The target was a DUF2442 domain-containing protein from Herbaspirillum, or possibly one domain of it. Its site spanned several strands, a loop and a short stretch of helix.

Target sequence: MRWEVVELKQCGKYALQVRFRDGMEGSVRFLPSFFRGVFAELQDPAQFSRVRLVDGVVTWPGELDLAPDAMHDEIKRNGQWLLA

Starting nanobody, numbered sequentially along the chain: QVQLVESGGGLVQAGGSLRLSCAASGFTDSIEVVHWYRQAPGKEREWVAAIDMSGGSAHYADSVKGRFTISRDNAKNTVYLQMNSLKPEDTAVYYCNVDLFSSRPGDPDYWGQGTQVTVSA

Structure prediction before any mutation:
């Protein structure tokens, strides 16, 4: 079953606050080492801020997205997801 | 008033060790992540390591993995950077920085004076 994100807010330069349909909330934070490969352009704050929800998935233009199941697992385990 | 104070820098020979401290005081918002950055003369500031203050998970730049260890003492509101097997390229001013729970896009970065680490050949 795919976990669905129902609320999304940018809460820092490279940080998001999310809430899932099951009510779980947490932060997703991006460490500088994450911005490489297909995600390199998101290090530009203007590009990062274009994040939105598409069908329960945290998404940026260009079909870049974060897996909701991995996000849910990490937030459940650690209270937040630090992407490195 | 909010304050971050770095300490523990100094002069050490290559292969040696130093332990840096980042002491936080005056914060009313929850500190979620503590980072270490460093800046060598004439270079851009480089991210070094981060620790999740609630879960304790640690993350490192590739250049320091296996040599540096970040840790925390929540009772003292202090984060440490244990730097082992130091190399001359680790020479820099080291700064700590925090992510707060309620930080907003565009909030100004605050950088203290840092602590100088010098590694001689």
């Amino acid at each position: 079953m795919r976990w669905e994100v129902v609320e999304l807010k940018q809460c820092g330069k490279y940080a998001l606050q999310v809430r899932f349909r099951d009510g779980m909330e947490g932060s997703v934070r991006f460490l500088p080492s994450f911005f490489r490969g297909v995600f390199a352009e998101l290090q530009d704050p203007a590009q990062f801020s274009r994040v939105r929800l598409v069908d329960g998935v945290v998404t940026w233009p260009g079909e870049l997205d974060l897996a909701p199941d991995a996000m849910h697992d990490e937030i459940k385990r650690n209270g937040q997801w630090l992407l490195a | 008033q909010v304050q971050l104070v770095e300490s523990g820098g100094g002069l050490v020979q290559a292969g040696g060790s130093l332990r840096l401290s980042c002491a936080a005081s005056g914060f009313t918002d929850s500190i979620e992540v503590v980072h270490w950055y460093r800046q060598a003369p004439g270079k851009e500031r480089e991210w070094v390591a981060a620790i999740d203050m609630s879960g304790g998970s640690a993350h490192y730049a590739d250049s320091v993995k296996g040599r540096f260890t970040i840790s925390r003492d929540n009772a003292k509101n202090t984060v440490y950077l244990q730097m082992n097997s130091l190399k001359p390229e680790d020479t820099a001013v080291y700064y700590c920085n925090v992510d707060l729970f309620s930080s907003r896009p565009g909030d100004p970065d605050y950088w203290g004076q840092g602590t100088q680490v010098t590694v001689s050949a």

Every structure and binding outcome here came from computation, not experiment. Each variant was made by mutating the template, the best nanobody so far, and was compared with it.

## Variant 1

The mutation was V to N at position 33, in CDR1, where the valine packed against target L82. For this variant, predicted binding was lower. No reliable pose emerged, perhaps because a polar amide was a poor partner for leucine.

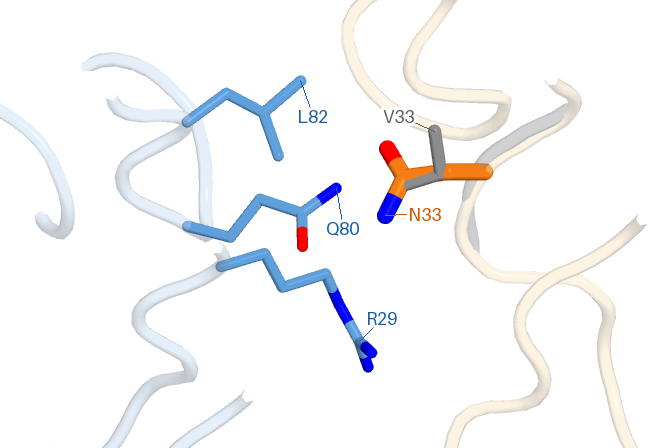
V to N at position 33 near target R29, Q80 and L82, with the old side chain gray, the new orange and the target blue. Each close-up shows one of several predicted models, with close polar atoms joined by dashes; the description keeps to bonds found in a majority of the models.

## Variant 2

This variant combined H to S at position 59, L to F at 100 and F to I at 101. In CDR2, H59 lay against target L31, L82 and A84, while both CDR3 residues grazed target R29. The computed call was that binding went down. The pose was uncertain; serine may have left the hydrophobic patch uncovered, but no mutation was isolated.

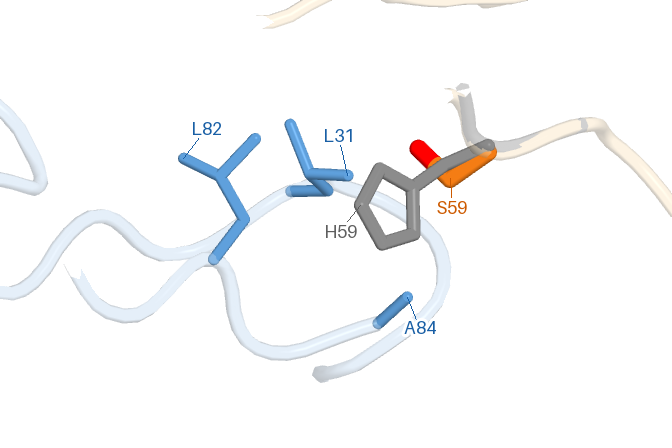
H to S at position 59, with target L31, L82 and A84.

## Variant 3

Next came S to R at position 102, a CDR3 site without a lasting target contact. Once arginine was in the sequence, predicted affinity was higher, and this became the template. R102 formed a salt bridge with target E25. Binder D99 also paired with target R29, while binder E32 and S103 gained hydrogen bonds to target S27 and the C11 backbone, respectively. The benefit was probably spread across this network.

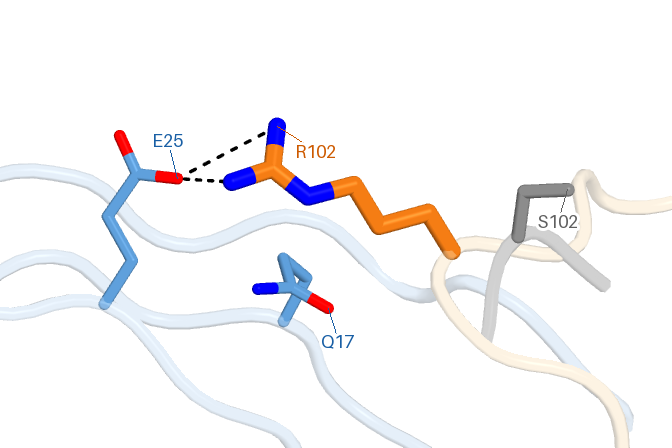
S to R at position 102, with target Q17 and E25.

## Variant 4

The mutations were E to P at position 32, H to G at 35 and H to N at 59. E32 had a salt bridge to target R29 and hydrogen bonds to S27 and Q80. H35 brushed target L31, and H59 rested on L31 and A84. In silico, affinity declined sharply relative to the template. No dependable pose remained, plausibly because a charge and two rings disappeared together.

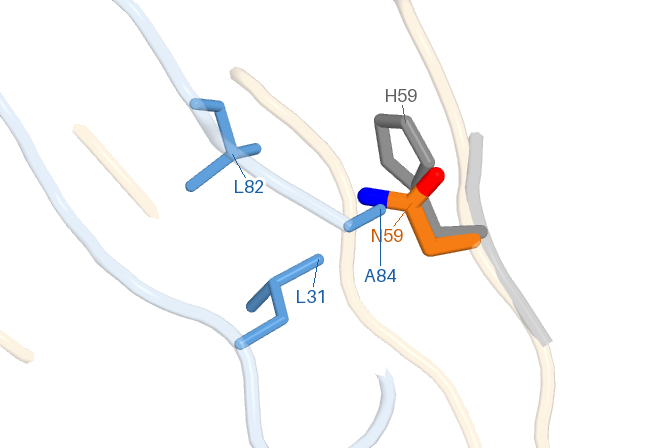
H to N at position 59, with target L31, L82 and A84.

## Variant 5

This variant paired S to T at position 54, in CDR2, with L to I at 100. S54 hydrogen-bonded to the backbone of target N78, and L100's backbone to target R29. Predicted binding afterward was stronger, and both mutations were kept. I100 retained its bond, while T54 only skimmed target N78, G79 and Q80, so the contacts did not explain the gain.

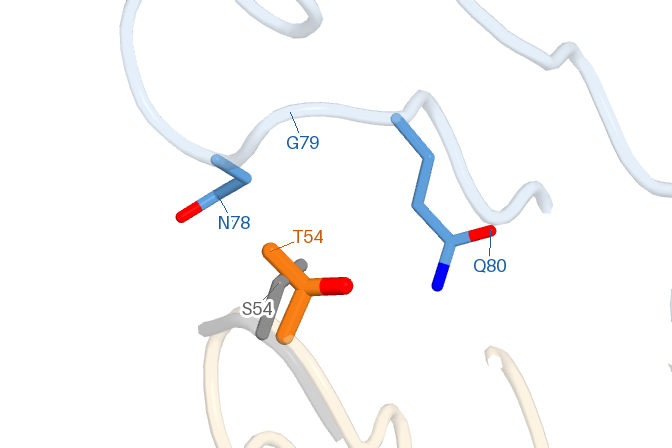
S to T at position 54, with target N78, G79 and Q80.

## Variant 6

The mutation was I to Q at position 100, whose backbone bonded to target R29. The modelled hold on the target became much looser, with no trustworthy pose. Glutamine could offer the same backbone bond, so a hydrophobic side chain may have helped shape the loop.

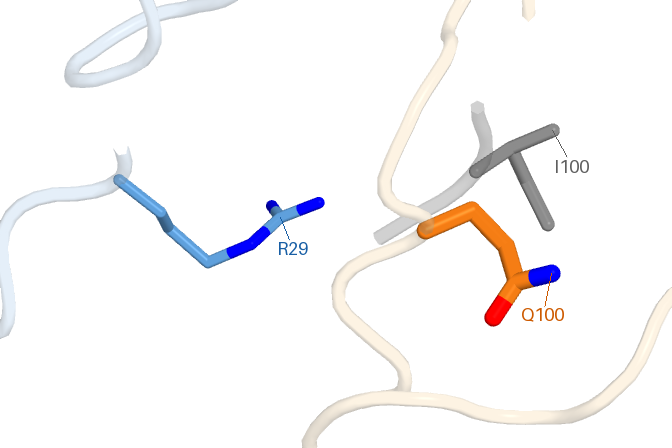
I to Q at position 100, with target R29.

## Variant 7

CDR3 received D to N at position 99, S to G at 103 and R to K at 104. D99 had a salt bridge to target R29, S103 bonded to the target C11 backbone, and R104 had no stable partner. For this combination, predicted binding was far lower. The pose was unresolved; losing D99's charge was a plausible but unisolated cause.

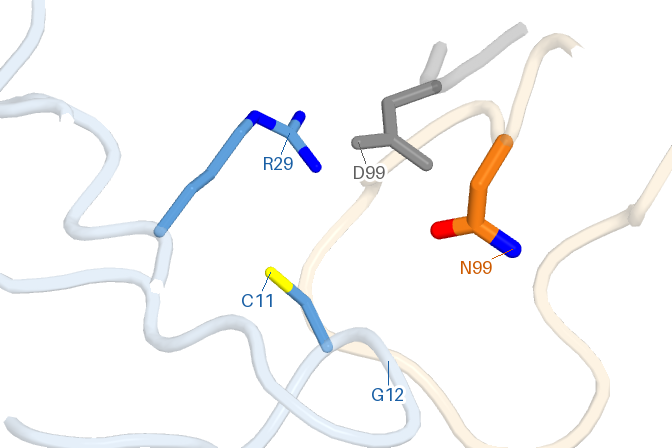
D to N at position 99, with target C11, G12 and R29.

## Variant 8

Here S to G at position 103 stood alone, replacing the serine bonded to the target C11 backbone. The computed call was essentially flat binding, and the template stayed. Glycine hardly reached C11, suggesting that the bond was dispensable and that this mutation alone had not caused the previous decline.

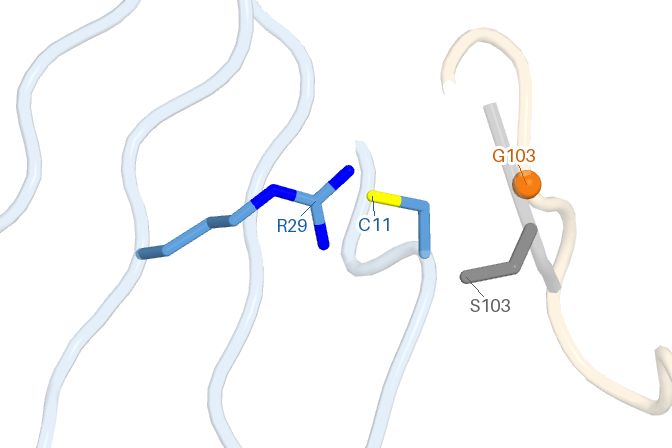
S to G at position 103, with target C11 and R29.

## Variant 9

The mutation was F to N at position 101, where the ring lightly touched target S27 and R29. With asparagine in place, expected affinity was much lower. N101 still grazed R29, but binder E32 lost its bond to target S27, and binder D62 its salt bridge to target R36. A polar residue here may have disturbed the wider fit.

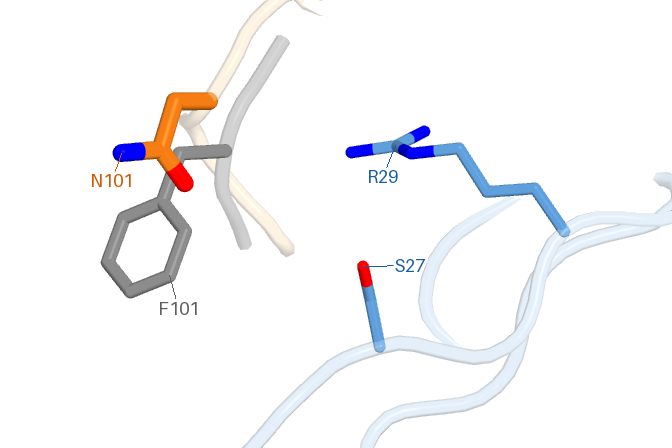
F to N at position 101, with target S27 and R29.

## Variant 10

E to Y at position 32 replaced the CDR1 glutamate that paired with target R29 and hydrogen-bonded to S27 and, through its backbone, Q80. In silico, affinity fell below the template's. Tyrosine packed against R29 and Q80 without those polar links, and packing apparently could not compensate.

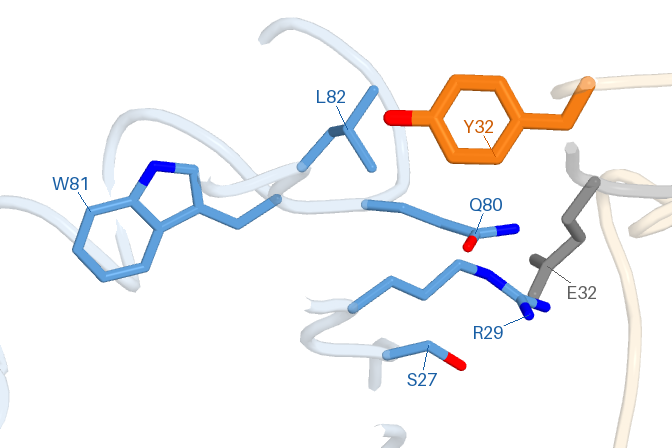
E to Y at position 32, with target S27, R29, Q80 and L82.

## Variant 11

Next was F to P at position 101, again replacing the ring that skimmed target S27 and R29. Predicted binding afterward was about the same, and the template stayed. Proline grazed R29, and binder E32 again lost its bond to S27. That loss therefore seemed insufficient to explain the asparagine result, and an aromatic ring appeared optional.

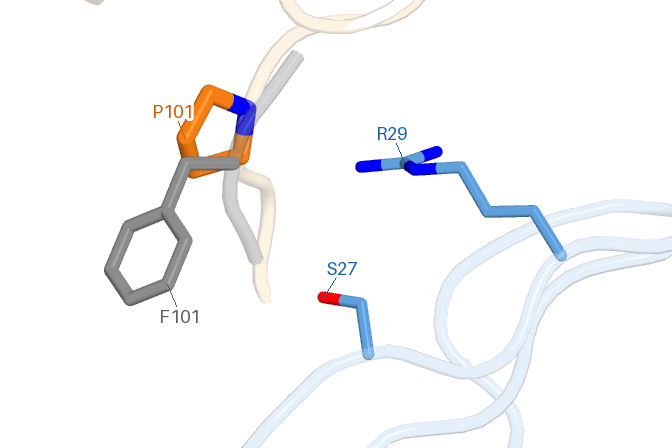
F to P at position 101, with target S27 and R29.

## Variant 12

The mutation was D to Q at position 99, where aspartate packed against target R29 and formed a salt bridge with it. The modelled grip became far looser, without a credible pose. Both amides tried here lacked the negative charge, suggesting that this template depended on it.

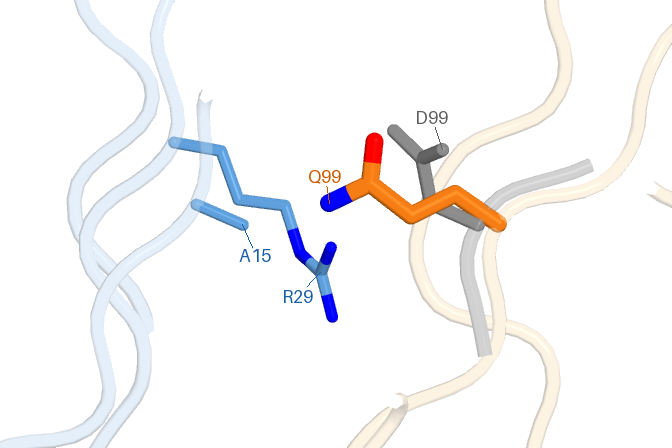
D to Q at position 99, with target A15 and R29.

## Variant 13

A to R at position 50 replaced a CDR2 alanine nestled against target L31. For this mutation, predicted binding was much lower. No convincing pose was found; a long, charged side chain probably could not fit against this hydrophobic surface.

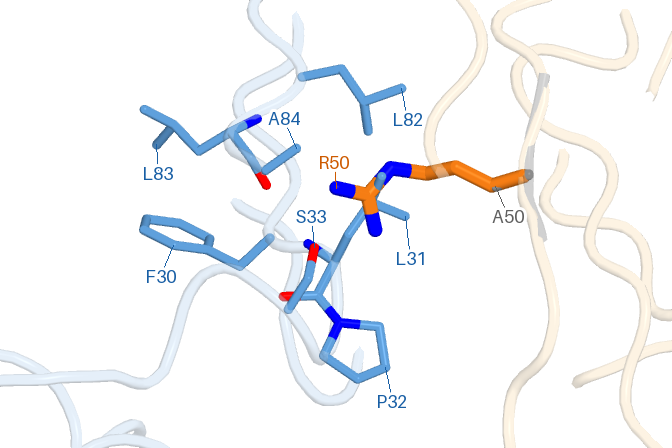
A to R at position 50, with target F30, L31, P32 and L82.

## Variant 14

The mutation was R to Y at position 102, where arginine by now only brushed target C11 and Q17. The computed call was little change in binding, so arginine stayed. Tyrosine packed against target Q17 and hydrogen-bonded to E25, implying that positive charge was not required.

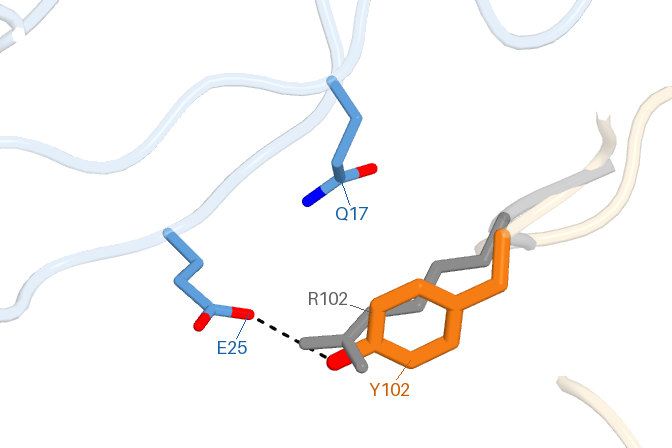
R to Y at position 102, with target Q17 and E25.

## Variant 15

This variant combined F to R at position 101 with S to R at 103. F101 grazed target S27 and R29, and S103 bonded to the C11 backbone. Once both were in, predicted affinity was far lower. The pose was unreliable, possibly from repulsion by target K13 and R29, though neither mutation was tested alone.

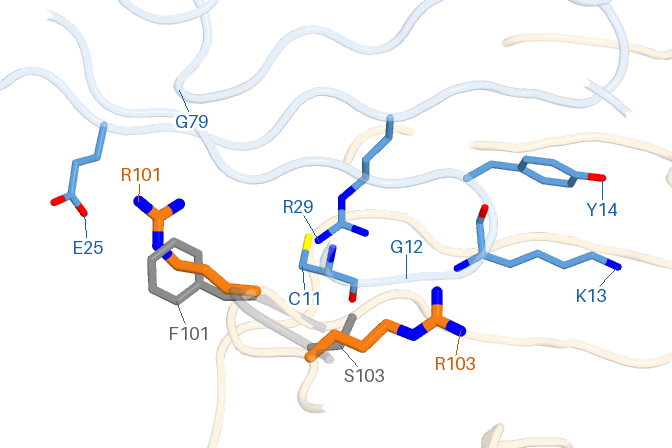
The mutations to R at positions 101 and 103, with target C11, K13, E25 and R29.

## Variant 16

P to D at position 108 changed a CDR3 residue with no persistent target contact. In silico, affinity improved, making this the template. Aspartate lightly touched target G12 and K13. Attraction to the lysine or a freer backbone may have helped, although D108 formed no salt bridge.

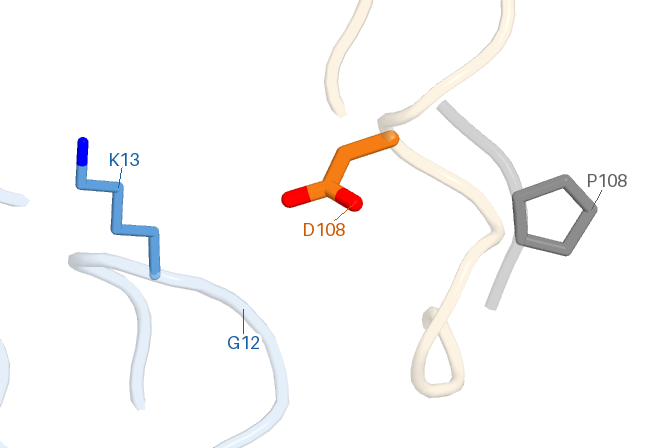
P to D at position 108, with target G12 and K13.

## Variant 17

The mutation was V to W at position 33, replacing the valine against target L82. Predicted binding afterward was much weaker. No reliable pose emerged, suggesting that the large ring did not fit this template's arrangement.

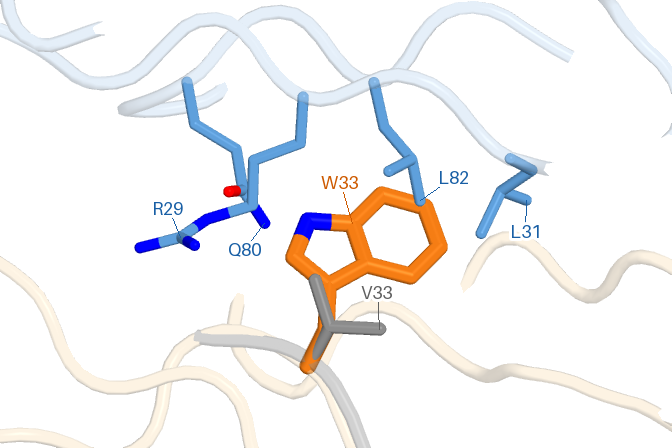
V to W at position 33, with target R29, L31, Q80 and L82.

## Variant 18

Here V to W at position 33 came with N to S at 97 and D to P at 107. V33 touched target L82, while the two CDR3 residues had no regular target partners. The modelled hold became tighter, and all three were kept.

The pose shifted, and W33 packed against target R29, L31 and L82. Binder D52 gained a salt bridge to R29 and binder H35 met target P32, while binder E32 gave up its bonds to target S27 and Q80. S97 and P107 still made no lasting contact, so one or both probably accommodated tryptophan indirectly, perhaps by reshaping CDR3.

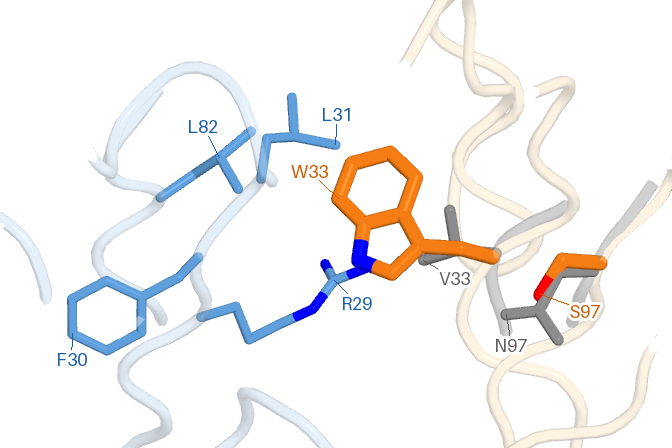
V to W at position 33 and N to S at 97, with target R29, F30, L31 and L82.

## What the target wanted

Variant 18 was the best overall, with a confidently modelled interface and predicted binding far above the start. It carried W33, T54, S97, I100, R102, P107 and D108.

Final sequence: QVQLVESGGGLVQAGGSLRLSCAASGFTDSIEWVHWYRQAPGKEREWVAAIDMTGGSAHYADSVKGRFTISRDNAKNTVYLQMNSLKPEDTAVYYCSVDIFRSRPGPDDYWGQGTQVTVSA

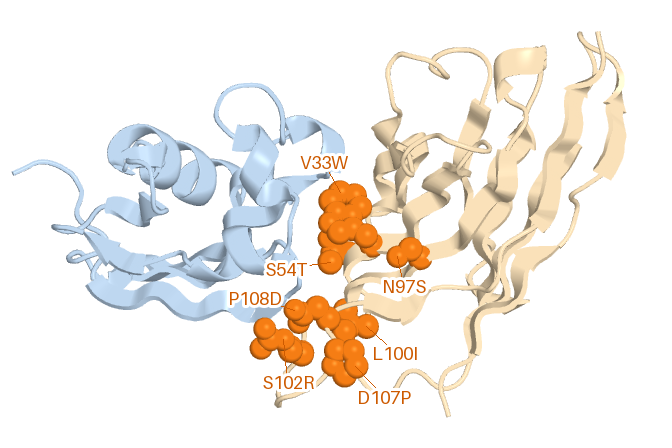
The final complex, with the target pale blue, the binder pale orange and side chains changed from the start as orange spheres.

The predictions favored acidic partners for the target's basic residues. Binder E32 and D52 formed salt bridges with target R29. Binder D109 paired with target K13, against which D108 and D99, formerly a partner of R29, also packed.

They also favored rings over the target's hydrophobic patch: binder W33 on L31 and L82, H59 on L31, and H35 and framework W47 on P32. Tryptophan at position 33 helped only as part of the combination with S97 and P107. In CDR3, position 100 suited a branched hydrophobic residue, and R102 bonded backbone to backbone with target C11. Earlier templates tolerated proline at 101, tyrosine at 102 or glycine at 103.

The models argued against removing the negative charge at binder position 32 or 99, placing polar amides at 33, 100 or 101, putting arginine at 50, or adding arginines at 101 and 103 together.